The target is a DUF86 domain-containing protein from Methanobrevibacter sp., with this sequence: MIDKNATESMEQAVCYELRNIIKEHGAFYNSEHEGYAILLEEVEELKESVDVIQRYLSDLWTNIRNNEIKNINLDGIGNWARSAAEEAIQVAAVSEKFLSSVNKNTL

The starting design is a 68-residue minibinder: MSEEIREILRLLKEIIPTLREDLPILEDEDDDDDDENVAIIIYHISFIINILERIARRIEEADRRRRR

The predicted pose of the binder on its target:
Amino acid sequence: MIDKNATESMEQAVCYELRNIIKEHGAFYNSEHEGYAILLEEVEELKESVDVIQRYLSDLWTNIRNNEIKNINLDGIGNWARSAAEEAIQVAAVSEKFLSSVNKNTL
Amino acid sequence: MSEEIREILRLLKEIIPTLREDLPILEDEDDDDDDENVAIIIYHISFIINILERIARRIEEADRRRRR
């Protein structure tokens, strides 16, 4: 369960990342096609990180079935989960810019 | 786009039961570090799920509004 302090820190990280994106590239994408392509790229990068996590969990399962501990893999999976959460923050920031771009084009 | 995000959600939601059901079987030992590591993993995966569900809903809602 995510506590309130962790949620607030992550919301701040998304806001900070969005502000950096806007500062470097503007508040809007040049087209919805551009925004869609950029968001899709970020989503695919996140999927790659999730695939890594699943692979290491599978290896952990094999070790458990063989009665061969141990915990080095569990610590590593924690690090990858944290890295994936950081990538999700990037996806959130890009999605906010994409949705803002879509709303601007609405008459 | 929302389909790609929901595919990731499906994968993440499969991971959580594996962590909760299979790893606690090691708890009856002296090794309390495993319990904390599992909690850290579940915490970050749950955070990703929450973010992606919100994003997917926002994209799907925007898509429906533009069609109507």
């Amino acid at each position: 369960m995510i506590d309130k302090n962790a949620t607030e820190s992550m919301e701040q990280a998304v806001c900070y990342e969005l502000r950096n994106i806007i500062k470097e590239h503007g508040a809007f994408y040049n087209s919805e096609h551009e925004g869609y392509a950029i968001l899709l790229e970020e989503v695919e990068e996140l999927k790659e990180s999730v695939d890594v996590i699943q692979r290491y969990l599978s290896d952990l399962w094999t070790n458990i079935r063989n009665n061969e501990i141990k915990n080095i893999n569990l610590d590593g999976i924690g690090n990858w989960a944290r890295s994936a959460a950081e990538e999700a923050i990037q996806v959130a920031a890009v999605s906010e810019k994409f949705l803002s771009s879509v709303n601007k084009n609405t008459l | 786009m929302s389909e790609e995000i929901r595919e990731i959600l499906r994968l993440l939601k499969e991971i959580i039961p594996t962590l909760r059901e299979d790893l606690p079987i090691l708890e009856d030992e002296d090794d309390d570090d495993d319990d904390e590591n599992v909690a850290i993993i579940i915490y970050h995966i749950s955070f990703i799920i929450n973010i992606l569900e919100r994003i997917a809903r926002r994209i799907e809602e925007a898509d429906r509004r533009r069609r109507r």

The site is a long, largely helical face of the target. Binder helix 1 runs along target residues from L40 to W61, while helix 2 follows the stretch from L74 to V102. Much of this surface is hydrophobic, with charged side chains scattered along it.

All structures here, and all verdicts on binding, come from computation rather than measurement. Each variant mutates the binder and is compared with the parent sequence, meaning the best design so far.

Which tag suits the R54K variant: better, worse or tie?

Prediction: Tie. Arginine at this helix 2 position forms a salt bridge with target E11, and lysine keeps it. Either positive side chain seems adequate, and the parent sequence stays.

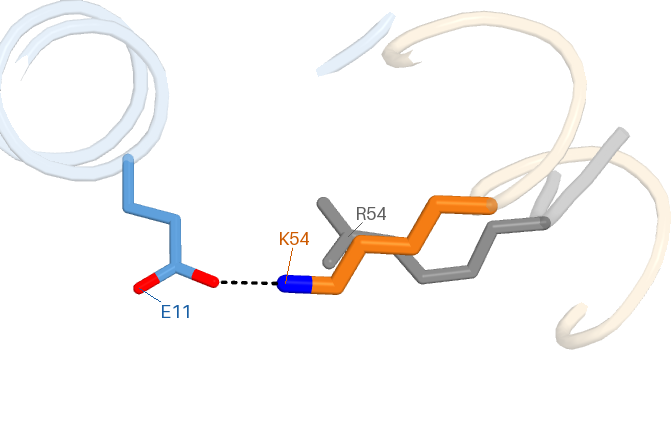
R54K beside target E11, with the old side chain in gray, the new one in orange and target residues in blue. Only one of the repeated predictions is pictured each time, with dashes for its possible hydrogen bonds; the text follows the consensus of the predictions, so the two can differ.

How does N37R affect the thermodynamic favourability of binding?

Prediction: It goes up. Asparagine 37, in helix 2, rests against target L74. Arginine preserves that contact and also reaches target D75, packing against it and forming a salt bridge. A long, positive side chain probably suits this spot because its stem can lie on the leucine while its tip meets the acid. N37R joins the parent sequence.

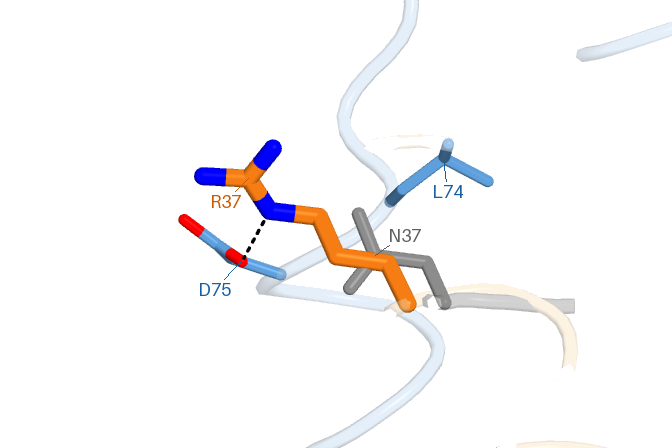
N37R with target L74 and D75.

Would you estimate that S46L improves, impairs or maintains binding?

Prediction: Likely impairs, and severely. Serine 46 in helix 2 touches target I2, whereas leucine finds no lasting partner and the binder shifts on the target. So small a lost contact does not readily explain so large a drop. The mutation is discarded.

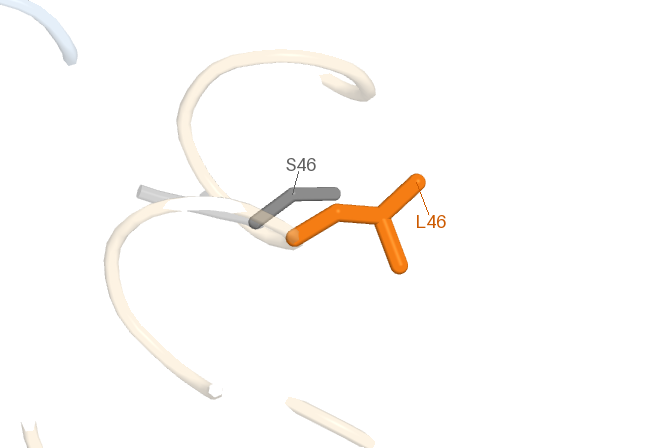
S46L, with the old binder laid onto the new pose and no target residue near enough to draw.

Is I8Q harmful or helpful?

Prediction: Very harmful, apparently. Isoleucine 8 in helix 1 sits against target V43, L46 and K47, and glutamine retains only K47. Binder E4, L11 and V38 also lose their respective contacts with target L40, V50 and L74, although binder R54 gains a salt bridge to target E96. A polar amide is probably a poor cover for this hydrophobic patch. The parent keeps I8.

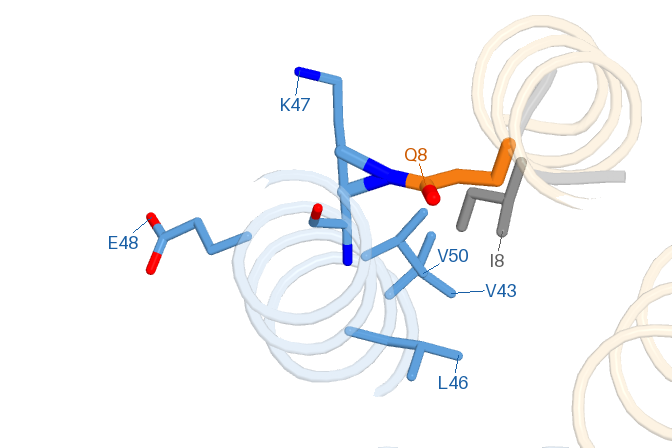
I8Q among target V43, L46, K47, E48 and V50.

Could you tell me whether the E29L variant loses or gains affinity relative to the parent sequence?

Prediction: It gains affinity. Glutamate 29 in helix 1 only grazes target I69, while leucine settles against target I64, a natural hydrophobic partner.

The pose also moves. Binder E4 now meets target Y36, and binder I8 picks up Y36 and L39. Binder M1 leaves target L39 and L40, and E4 leaves L40 too. The benefit may come from both the new leucine contact and this reseating of the helix. E29L is carried forward with N37R.

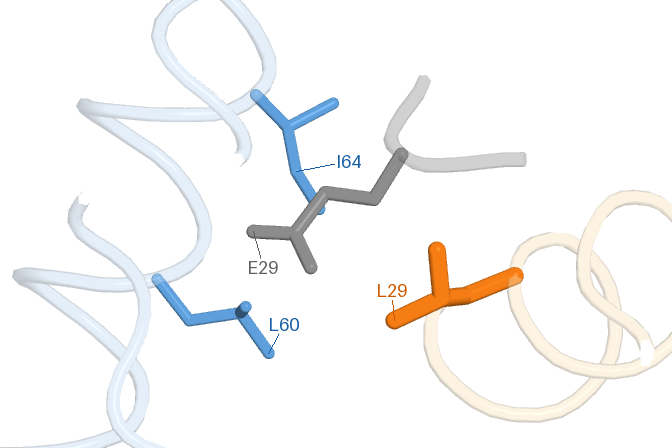
E29L near target L60 and I64, with the old binder laid onto the new pose.

Does the S46I variant rate as better, worse or a tie?

Prediction: Tie. In the current pose, serine 46 merely brushes target M1 and I2, and isoleucine makes no stable contact. Elsewhere, binder R54 gains a salt bridge to target E96, and binder E14 loses its packing on target K47. Since isoleucine is tolerated, bulk alone cannot account for the leucine result, which also came from a different parent. S46 stays.

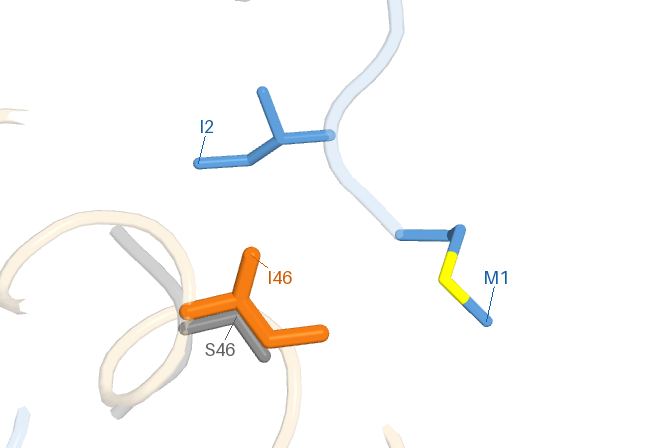
S46I near target M1 and I2.

What does I5L do to the favourability of binding?

Prediction: It is essentially unaffected. Isoleucine 5 in helix 1 has no consistent target contact in this parent. Leucine reaches target F98, as does binder M1 in this variant. The added hydrophobic contacts bring no clear benefit, so I5L is not adopted.

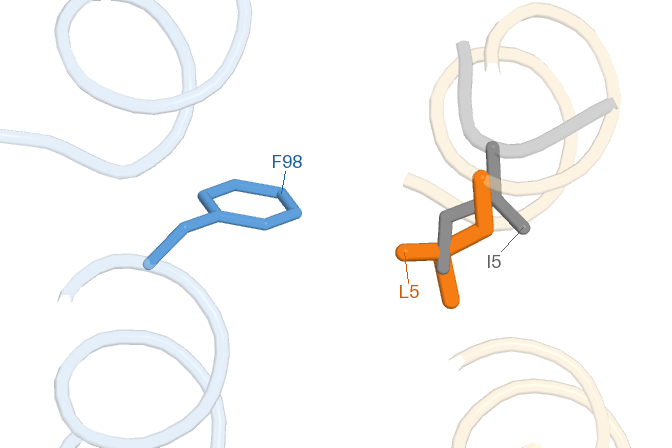
I5L beside target F98.

Is I25L likely to improve, impair or maintain binding?

Prediction: Likely maintains. Both side chains lie against target W61 from helix 1, and their similar size and hydrophobicity presumably make them interchangeable on its ring. Binder F47 gains contact with target I2, and binder R66 with target T106, without changing the verdict. The parent keeps I25.

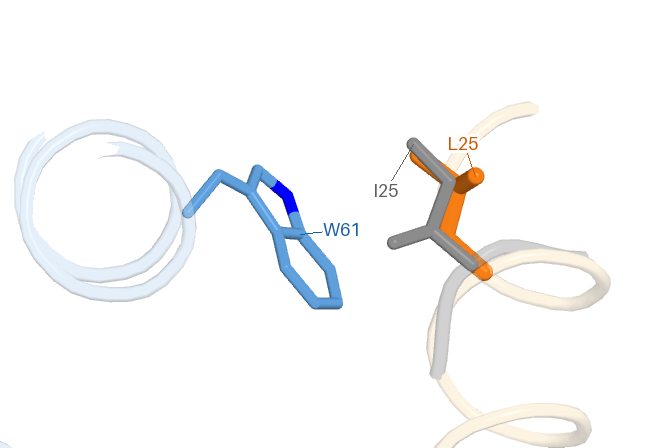
I25L against target W61.

Does S46N help or harm?

Prediction: Neither, apparently. Like serine, asparagine only skims target M1 and I2. This helix 2 position seems to contribute little directly in the current pose, and it remains serine.

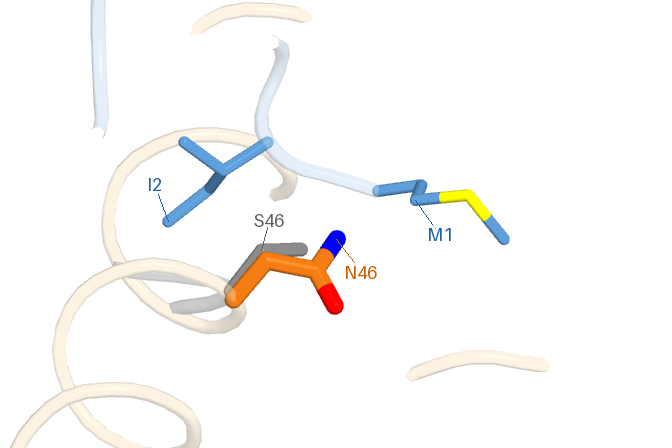
S46N near target M1 and I2.

Would you say the L12F variant gains or loses affinity?

Prediction: Neither gain nor loss. Leucine 12 in helix 1 contacts target V43, and the larger phenylalanine spans both V43 and V91. Meanwhile binder I55 gives up V91 for target S95 and E96. The ring may simply take over surface that was already covered. L12 is retained.

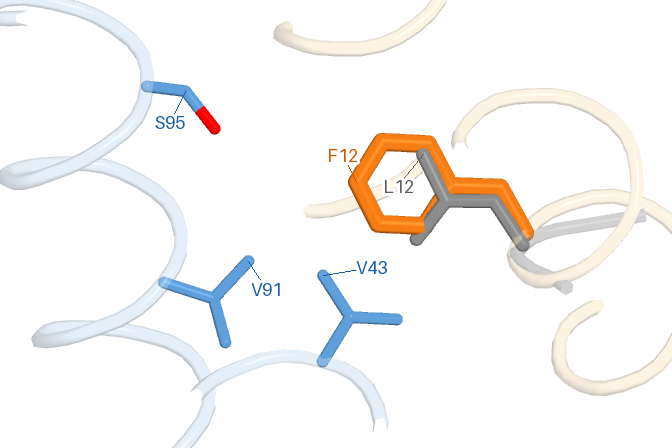
L12F with target V43, V91 and S95.

How would you tag the D22S variant: better, worse or tie?

Prediction: Worse. Aspartate 22 in helix 1 hydrogen-bonds to target Q54 and packs against target L57. Serine keeps only the packing, probably because it is too short to reach the glutamine.

Further along, binder L26 slips from target W61 to L57, and binder L29 loses target I64. New contacts from binder I5 to target F98 and binder T18 to target V50 do not compensate. The hydrogen bond may help hold this end of the helix in place, and D22 stays.

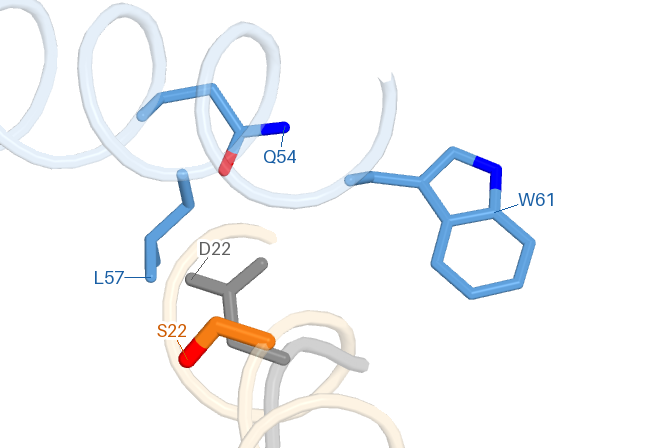
D22S with target Q54, L57 and W61.

How is the thermodynamic favourability of binding affected by I59L?

Prediction: It goes up. Isoleucine 59 in helix 2 has only glancing contact with target L39 and L99, whereas leucine packs against F98 and L99. Binder M1 and I5 also come onto F98. Leucine branches farther from the backbone, which may fit this patch better, and it generally favours helices. Since I5L also brought positions 1 and 5 onto F98 without a benefit, the change at 59 itself seems the likelier cause. I59L joins the parent sequence.

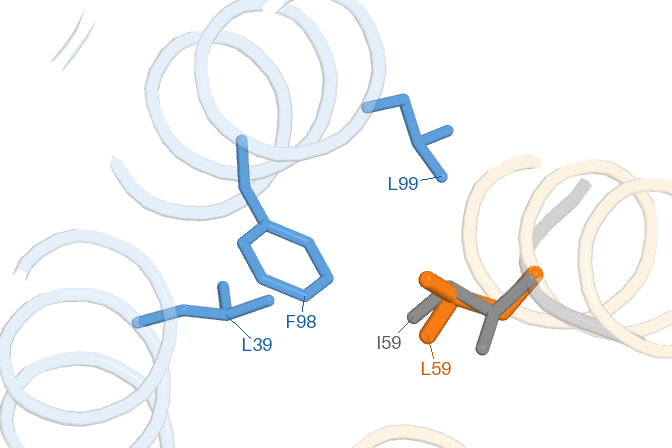
I59L with target L39, F98 and L99.

Do you expect M1L to improve, impair or maintain binding?

Prediction: Likely impairs. The binder's first residue, in a loop ahead of helix 1, touches target E32 and F98. Leucine keeps both and adds target V102, but far away binder L26 loses target W61. The local contacts do not explain the decline, and the distant loss is only a possible cause. M1 stays.

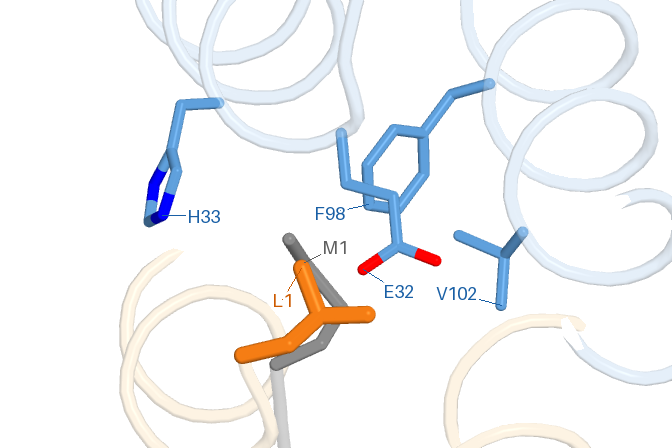
Binder M1L among target E32, H33, F98 and V102.

Is R66K helpful or harmful?

Prediction: Neither, apparently. Near the end of helix 2, arginine lies against target V102, while lysine instead hydrogen-bonds to target T106. One peripheral contact seems to substitute for the other, and the parent is unchanged.

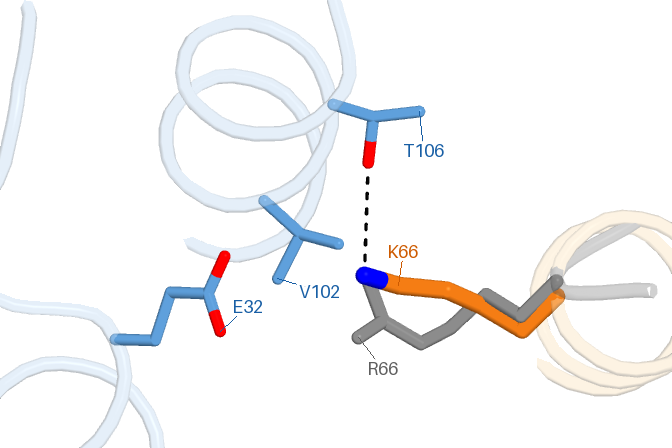
R66K with target E32, V102 and T106.

Can you tell me whether the E7F variant loses or gains affinity against the parent sequence?

Prediction: Neither gain nor loss. Glutamate 7 in helix 1 scarcely reaches target Y36, and phenylalanine packs against target L40. The pairing is chemically reasonable, but may be too exposed to add much. E7F is not kept.

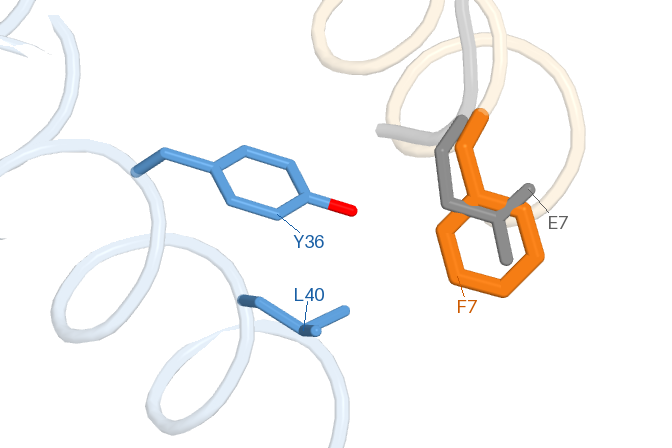
E7F near target Y36 and L40.

Which tag fits the M1N variant: better, worse or tie?

Prediction: Tie. Methionine's packing against target E32 and F98 gives way to a backbone hydrogen bond with E32. With polar asparagine tolerated and leucine unfavourable, hydrophobicity does not appear to be what matters here. The parent keeps methionine.

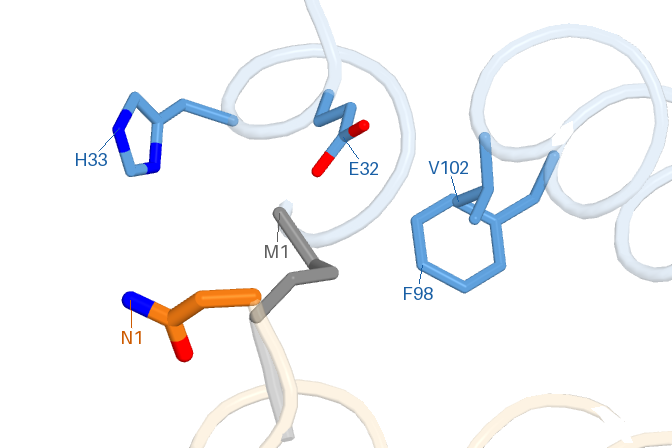
Binder M1N among target E32, H33, F98 and V102.

The best design overall is E29L/N37R/I59L. It is predicted to bind far better than the starting design, and its interface is modelled with confidence. Its sequence is: MSEEIREILRLLKEIIPTLREDLPILEDLDDDDDDERVAIIIYHISFIINILERIARRLEEADRRRRR

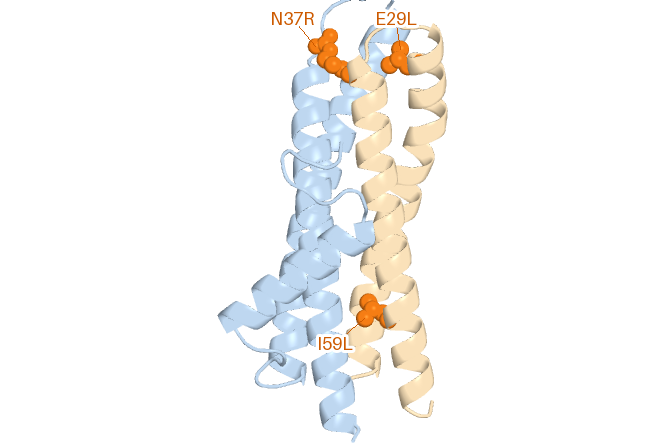
The final complex, with the target in pale blue, the binder in pale orange and the side chains that differ from the start as orange spheres.

For this target, the predictions favour two helices with well-fitted hydrophobic faces. Helix 1 wants a nonpolar residue at position 8, which ends up against target Y36, L39 and L40, and leucine at 29 against target I64. Between them, either isoleucine or leucine at 25 serves target W61. Helix 2 prefers leucine to isoleucine at 59, against target F98 and L99. Binder I41, H44, F47, I48, I51 and I55 cover the target from I77 to A92 in the model, though their preferences are untested.

The favoured polar residues have specific partners: aspartate at 22 for target Q54, arginine at 37 for target D75, and arginine or lysine at 54 for target E11.

The predictions argue against glutamine at 8, serine at 22, and leucine at 1 or 46, though those leucine penalties remain unexplained. Extra hydrophobic contact at 5, 7 or 12 brings no computed advantage, so a new contact alone is not enough reason to keep a mutation.